# Fitting a nanobody to a plant 4a-hydroxytetrahydrobiopterin dehydratase

The problem at this site is to cover a largely hydrophobic, helical surface while accommodating the charged side chains and exposed loop backbone around it. The target is a flowering-plant 4a-hydroxytetrahydrobiopterin dehydratase, and the binder is a nanobody. Every structure and binding effect here is predicted, not measured.

Target sequence: MTLPSRLCSRILLTPLARRVWTDHGRAMKEARQSLALLMGLGLIVLAKLPGWNLVNEGGVMKLHRAWKVKTFVKGMEFLQLVADVAEAEGHHPDLHLVGWNNIKIDIWTHAVGGLTENDFILAAKINGLNLHHLLRITPANK

Starting nanobody: QVQLQESGGGLVQAGGSLRLSCAASGNISSNPIMGWYRQAPGKEREFVAAIASAEFIGYADSVKGRFTISRDNAKNTVYLQMNSLKPEDTAVYYCASISSQYWGQGTQVTVSS

Numbering is sequential along each chain, with no antibody scheme. All swaps are in the nanobody, and each variant is compared with the baseline, the best design so far.

## 1. A50Q

If A50Q goes ahead, the baseline is predicted to be by far the better binder. In CDR2, A50 rests against the target's G40, and with glutamine there is no reliable model of the complex. A methyl group facing a helical glycine allows close approach, which a long, polar side chain probably prevents. Alanine stays.

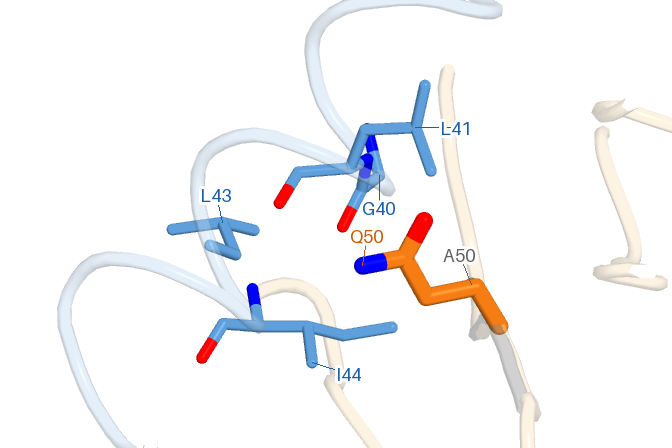
A50Q laid onto the earlier pose near target G40, L41, L43 and I44, with the old side chain gray, the new one orange and the target blue. These views use one predicted model apiece and draw its polar contacts as dashes; some don't hold up in repeat predictions, and the text doesn't count them.

## 2. I57T, Y59K, I98V and S99N

For I57T, Y59K, I98V and S99N together, the computed binding is about unchanged. CDR2 positions 57 and 59 only graze the target, before and after. In CDR3, valine keeps isoleucine's contacts with target L37 and L41, while asparagine keeps serine's hydrogen bond to the target's L115 backbone and adds some packing there. Nanobody F56 loses contact with target I44. Both CDR3 swaps preserve the local chemistry, which may explain the tolerance. None of the four is kept.

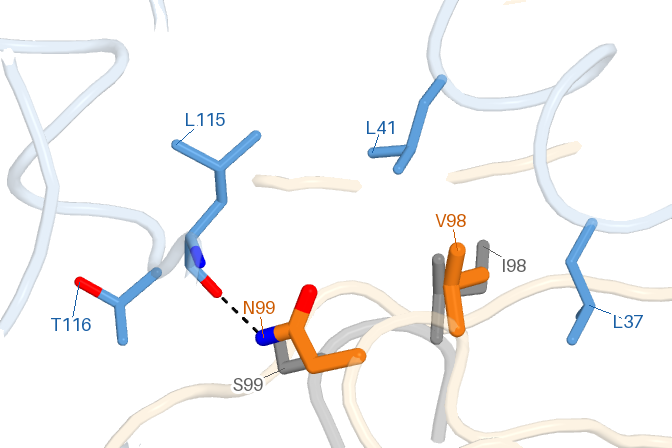
S99N and I98V beside target L37, L41, L115 and T116.

## 3. N31G

The N31G variant's predicted affinity is higher than the baseline's. In CDR1, N31 meets target E117 through packing, a side-chain hydrogen bond and a backbone-to-backbone hydrogen bond. Glycine retains only the last, and nanobody A50 also loses its contact with target G40. Fewer contacts do not explain a gain, though glycine may let the loop make its backbone bond with less strain. This becomes the baseline.

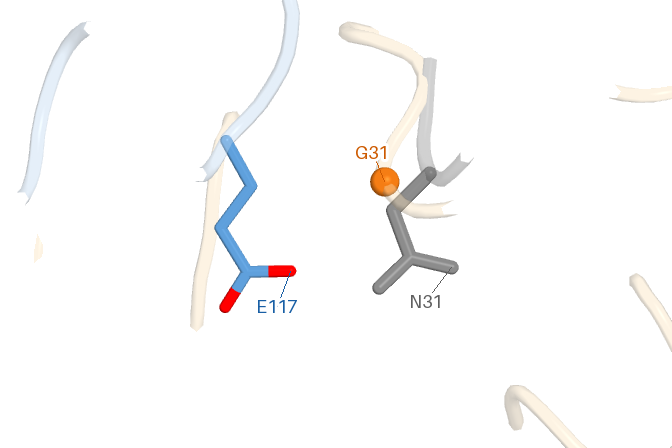
N31G beside target E117.

## 4. A96V and S100D

Should the binder carry A96V and S100D, its affinity is expected to rise. Both lie in CDR3, where position 96 just brushes target L37 and position 100 has no persistent partner, with either residue. Elsewhere, nanobody Y37 loses its hydrogen bond to the target's L37 backbone, and nanobody S53 stops packing on target E117. The contacts offer no explanation, and the two swaps cannot be separated. Both are carried forward.

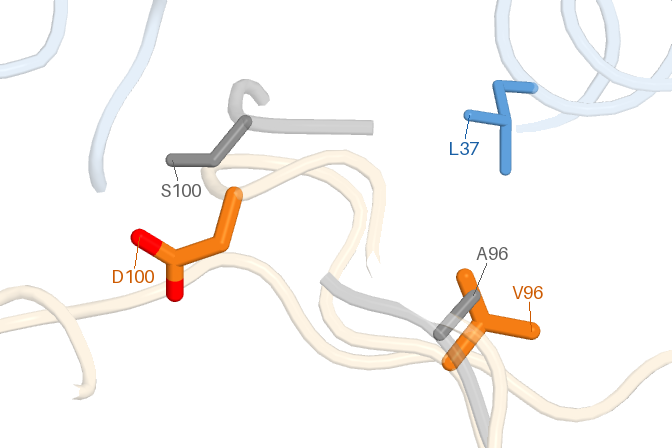
A96V and S100D with target L37.

## 5. G31W and I57D

Relative to the baseline, G31W with I57D makes a poorer binder in the prediction. Tryptophan keeps the backbone bond to target E117 and adds packing against it. Aspartate turns a glancing contact with target I44 and K48 into a salt bridge with K48. The added contacts evidently do not pay their way: CDR1 may lose useful flexibility, or desolvating a carboxylate near hydrophobic surface may cost too much. Either swap could be responsible, and both are dropped.

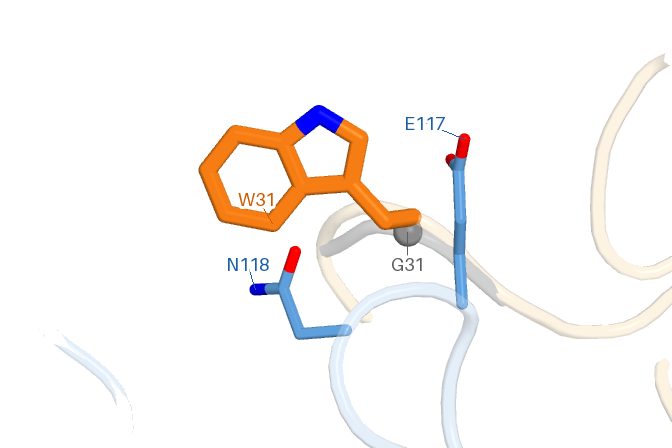
G31W beside target E117 and N118.

## 6. P32H, M34I, A54S and E55S

If P32H, M34I, A54S and E55S go in together, the baseline is predicted to be outperformed. In CDR1, histidine packs on target V112, where proline has no stable contact. Positions 34 and 54 remain without steady partners, and position 55 still only skims target K48.

Other nanobody residues adjust: S53 regains target E117, F56 replaces A50 against target I44, and framework D61 forms a salt bridge with target R6. The histidine contact is a plausible contributor, but the gain belongs to the set. All four enter the baseline.

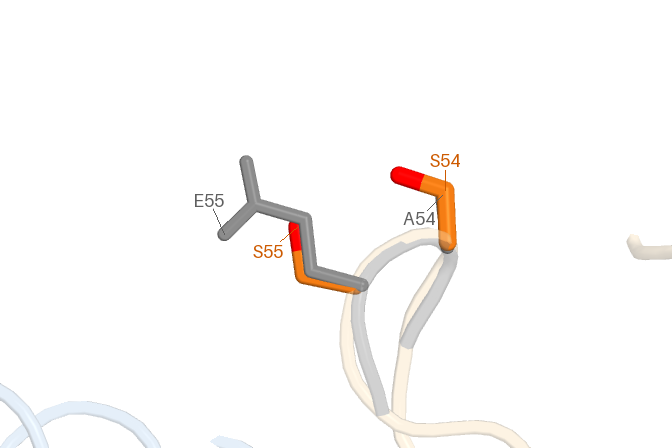
E55S and A54S, with no target residue close enough to be drawn.

## 7. I98Y

For I98Y, the prediction is weakened binding. Tyrosine keeps isoleucine's packing on target L37 and L41, reaches M61 and hydrogen-bonds to the L41 backbone. Other contacts rearrange, however. Nanobody F56 trades target I121 for L49, and although V96 gains target L37, W103 loses target Q33 and the D61 salt bridge breaks. The rigid ring probably fits only by disturbing the wider interface. Isoleucine stays.

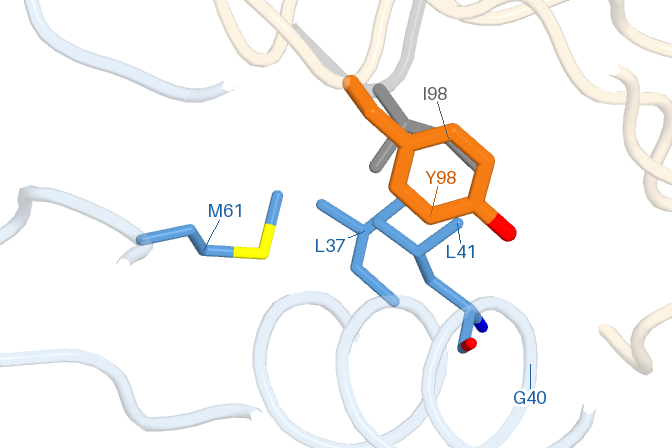
I98Y among target L37, G40, L41 and M61.

## 8. H32I and Q101T

With H32I and Q101T, the modelled affinity is far lower than the baseline's. Isoleucine gives up histidine's contact with target V112. In CDR3, Q101 packs on target L37 and M61 and hydrogen-bonds to the G59 backbone, whereas threonine retains only L37, presumably because it is too short. Contacts are lost in both loops, so neither swap can take the blame alone. The baseline stands.

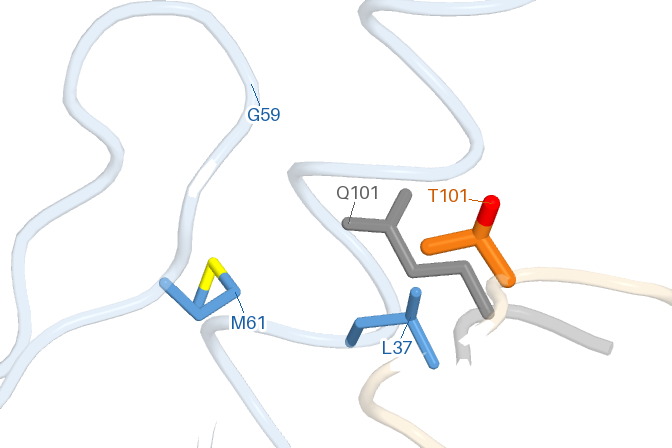
Q101T near target L37, G59 and M61.

## 9. A52H, I57W, G58T and S99L

Should the binder take A52H, I57W, G58T and S99L, its predicted affinity falls sharply. No dependable binding geometry emerges, so there are no new contacts to read. The three CDR2 swaps add bulk where the original residues lightly touch target E117, I44 or K48. Leucine also lacks the hydroxyl with which S99 can bond to the target's L115 backbone. Crowding, loss of that bond or both could be at work. All four are discarded.

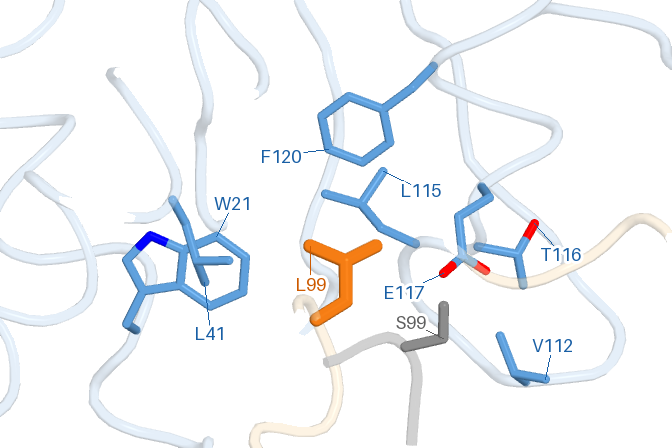
S99L with target W21, L41, V112, L115, T116, E117 and F120.

## 10. S53R

Relative to the baseline, S53R is predicted to make a much poorer binder. In CDR2, S53 packs against target E117. Arginine might seem a natural partner for that glutamate, but it makes no salt bridge here and lies against target I121, while nanobody A52 takes up the E117 contact. The position seems to suit a compact side chain better than a long, charged one. Serine stays.

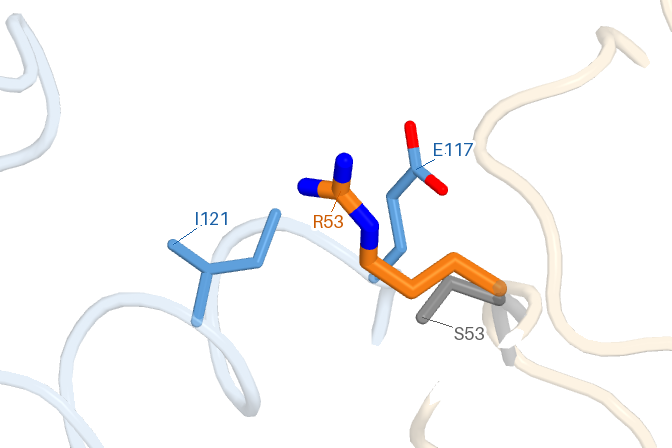
S53R beside target E117 and I121.

## 11. S30F, S55R, F56V and I57T

If S30F, S55R, F56V and I57T go ahead, the baseline is expected to remain much the better binder. The variant cannot be placed on the target with any assurance. Positions 30, 55 and 57 are marginal contacts in the baseline, but F56 spans target I44, K48, F120, I121 and A124. Valine could hardly cover that patch, making it the leading suspect, although it is not tested alone. Nothing is carried forward.

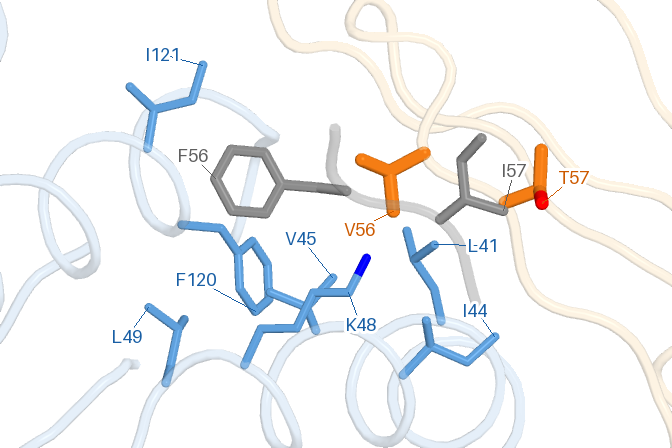
F56V and I57T with target L41, I44, V45, K48, L49, F120 and I121.

## 12. H32I and S53R

For H32I combined with S53R, the computed binding is greatly weakened. This time arginine does form a salt bridge with target E117, along with packing and a backbone hydrogen bond. But position 32 again loses target V112, nanobody F56 loses target I121, and W103 loses target Q33. S53R already fares badly alone, so this says little about H32I, and the ion pair is not enough to rescue the combination. The baseline is retained.

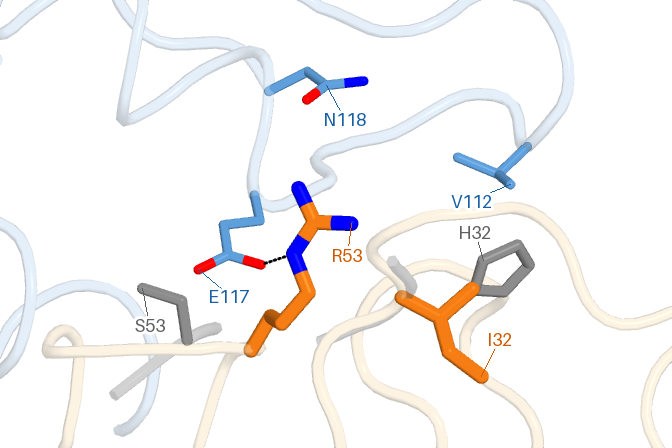
S53R and H32I with target V112, E117 and N118.

## 13. S99Y

The S99Y variant's predicted affinity is far below the baseline's. Serine hydrogen-bonds to the target's L115 backbone, while tyrosine yields no trustworthy complex. It still has a hydroxyl, but at the far end of a large ring. Since asparagine is tolerated in variant 2, the likely requirement is a small polar group close to the main chain. Serine stays.

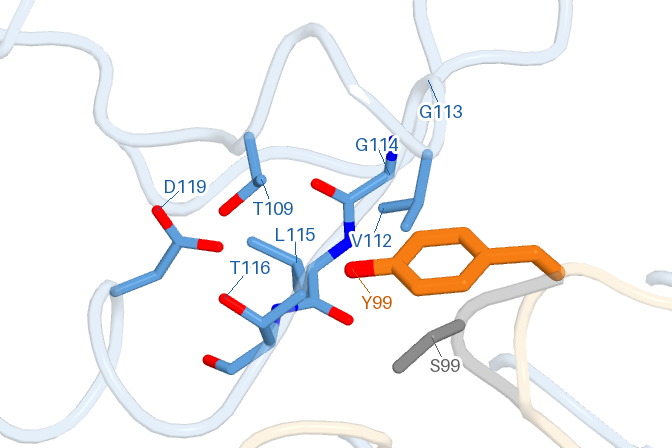
S99Y laid onto the earlier pose near target T109, V112, G113, G114, L115, T116 and D119.

## 14. I98M

Should the binder carry I98M, its affinity is predicted to hold roughly steady. Methionine preserves the packing on target L37 and L41 and adds G40. Nanobody V96 gains target L37, while W103 loses target Q33. A flexible, nonpolar chain can apparently adapt here more readily than tyrosine, but with no clear advantage, isoleucine is kept.

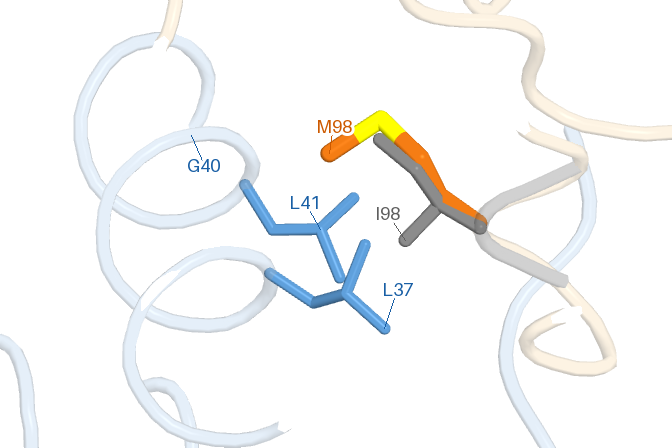
I98M beside target L37, G40 and L41.

## 15. I57P and I98T

Relative to the baseline, I57P with I98T makes a far poorer binder in the model. Proline, like isoleucine, only grazes target I44 and K48, while threonine keeps target L37 but loses L41. The nanobody shifts: F56 picks up target L49, but the D61 salt bridge, the S99 hydrogen bond and Q101's packing on target L37 all disappear. Proline may distort CDR2, or threonine's hydroxyl may sit badly against the leucines. Neither is kept.

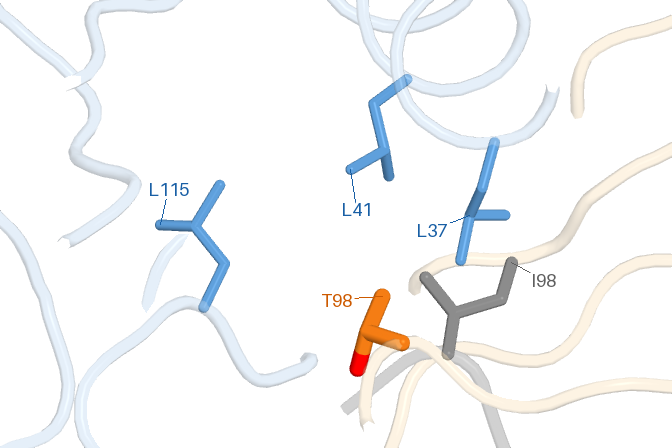
I98T near target L37, L41 and L115.

## The resulting design

The best design overall is variant 6, carrying N31G, P32H, M34I, A54S, E55S, A96V and S100D. It is predicted to bind far better than the starting nanobody, with a confidently modelled interface.

Final nanobody: QVQLQESGGGLVQAGGSLRLSCAASGNISSGHIIGWYRQAPGKEREFVAAIASSSFIGYADSVKGRFTISRDNAKNTVYLQMNSLKPEDTAVYYCVSISDQYWGQGTQVTVSS

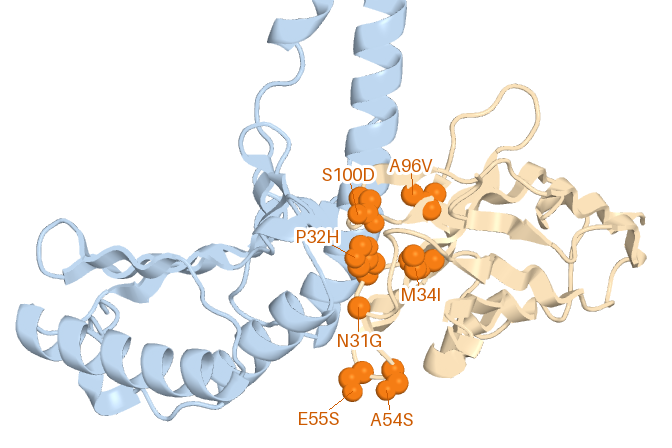
The final complex, with the target pale blue, the nanobody pale orange and side chains that differ from the start as orange spheres.

## What this target wants

The predictions favor hydrophobic cover for the target's helices. Nanobody F56 provides an aromatic ring across target I44, F120 and their neighbors, and I33 sits against target L41, L115 and F120. Position 98 suits an aliphatic side chain on target L37 and L41: isoleucine, methionine or probably valine. Framework Y37, F47 and W103 extend this cover, though they and I33 are never varied.

Around that core, the models favor hydrogen bonds to the target's backbone, from nanobody G31 to E117, a small polar residue at 99 to L115, and the long-reaching Q101 to G59. Nanobody H32 adds packing on target V112, while E44 and D61 pair with target R32 and R6.

The predictions argue against bulk at nanobody positions 50, 53 and 99, and against tyrosine at 98. They also discourage chasing extra contacts for their own sake, since the variants that add a salt bridge to target K48 or E117 both have lower predicted affinity.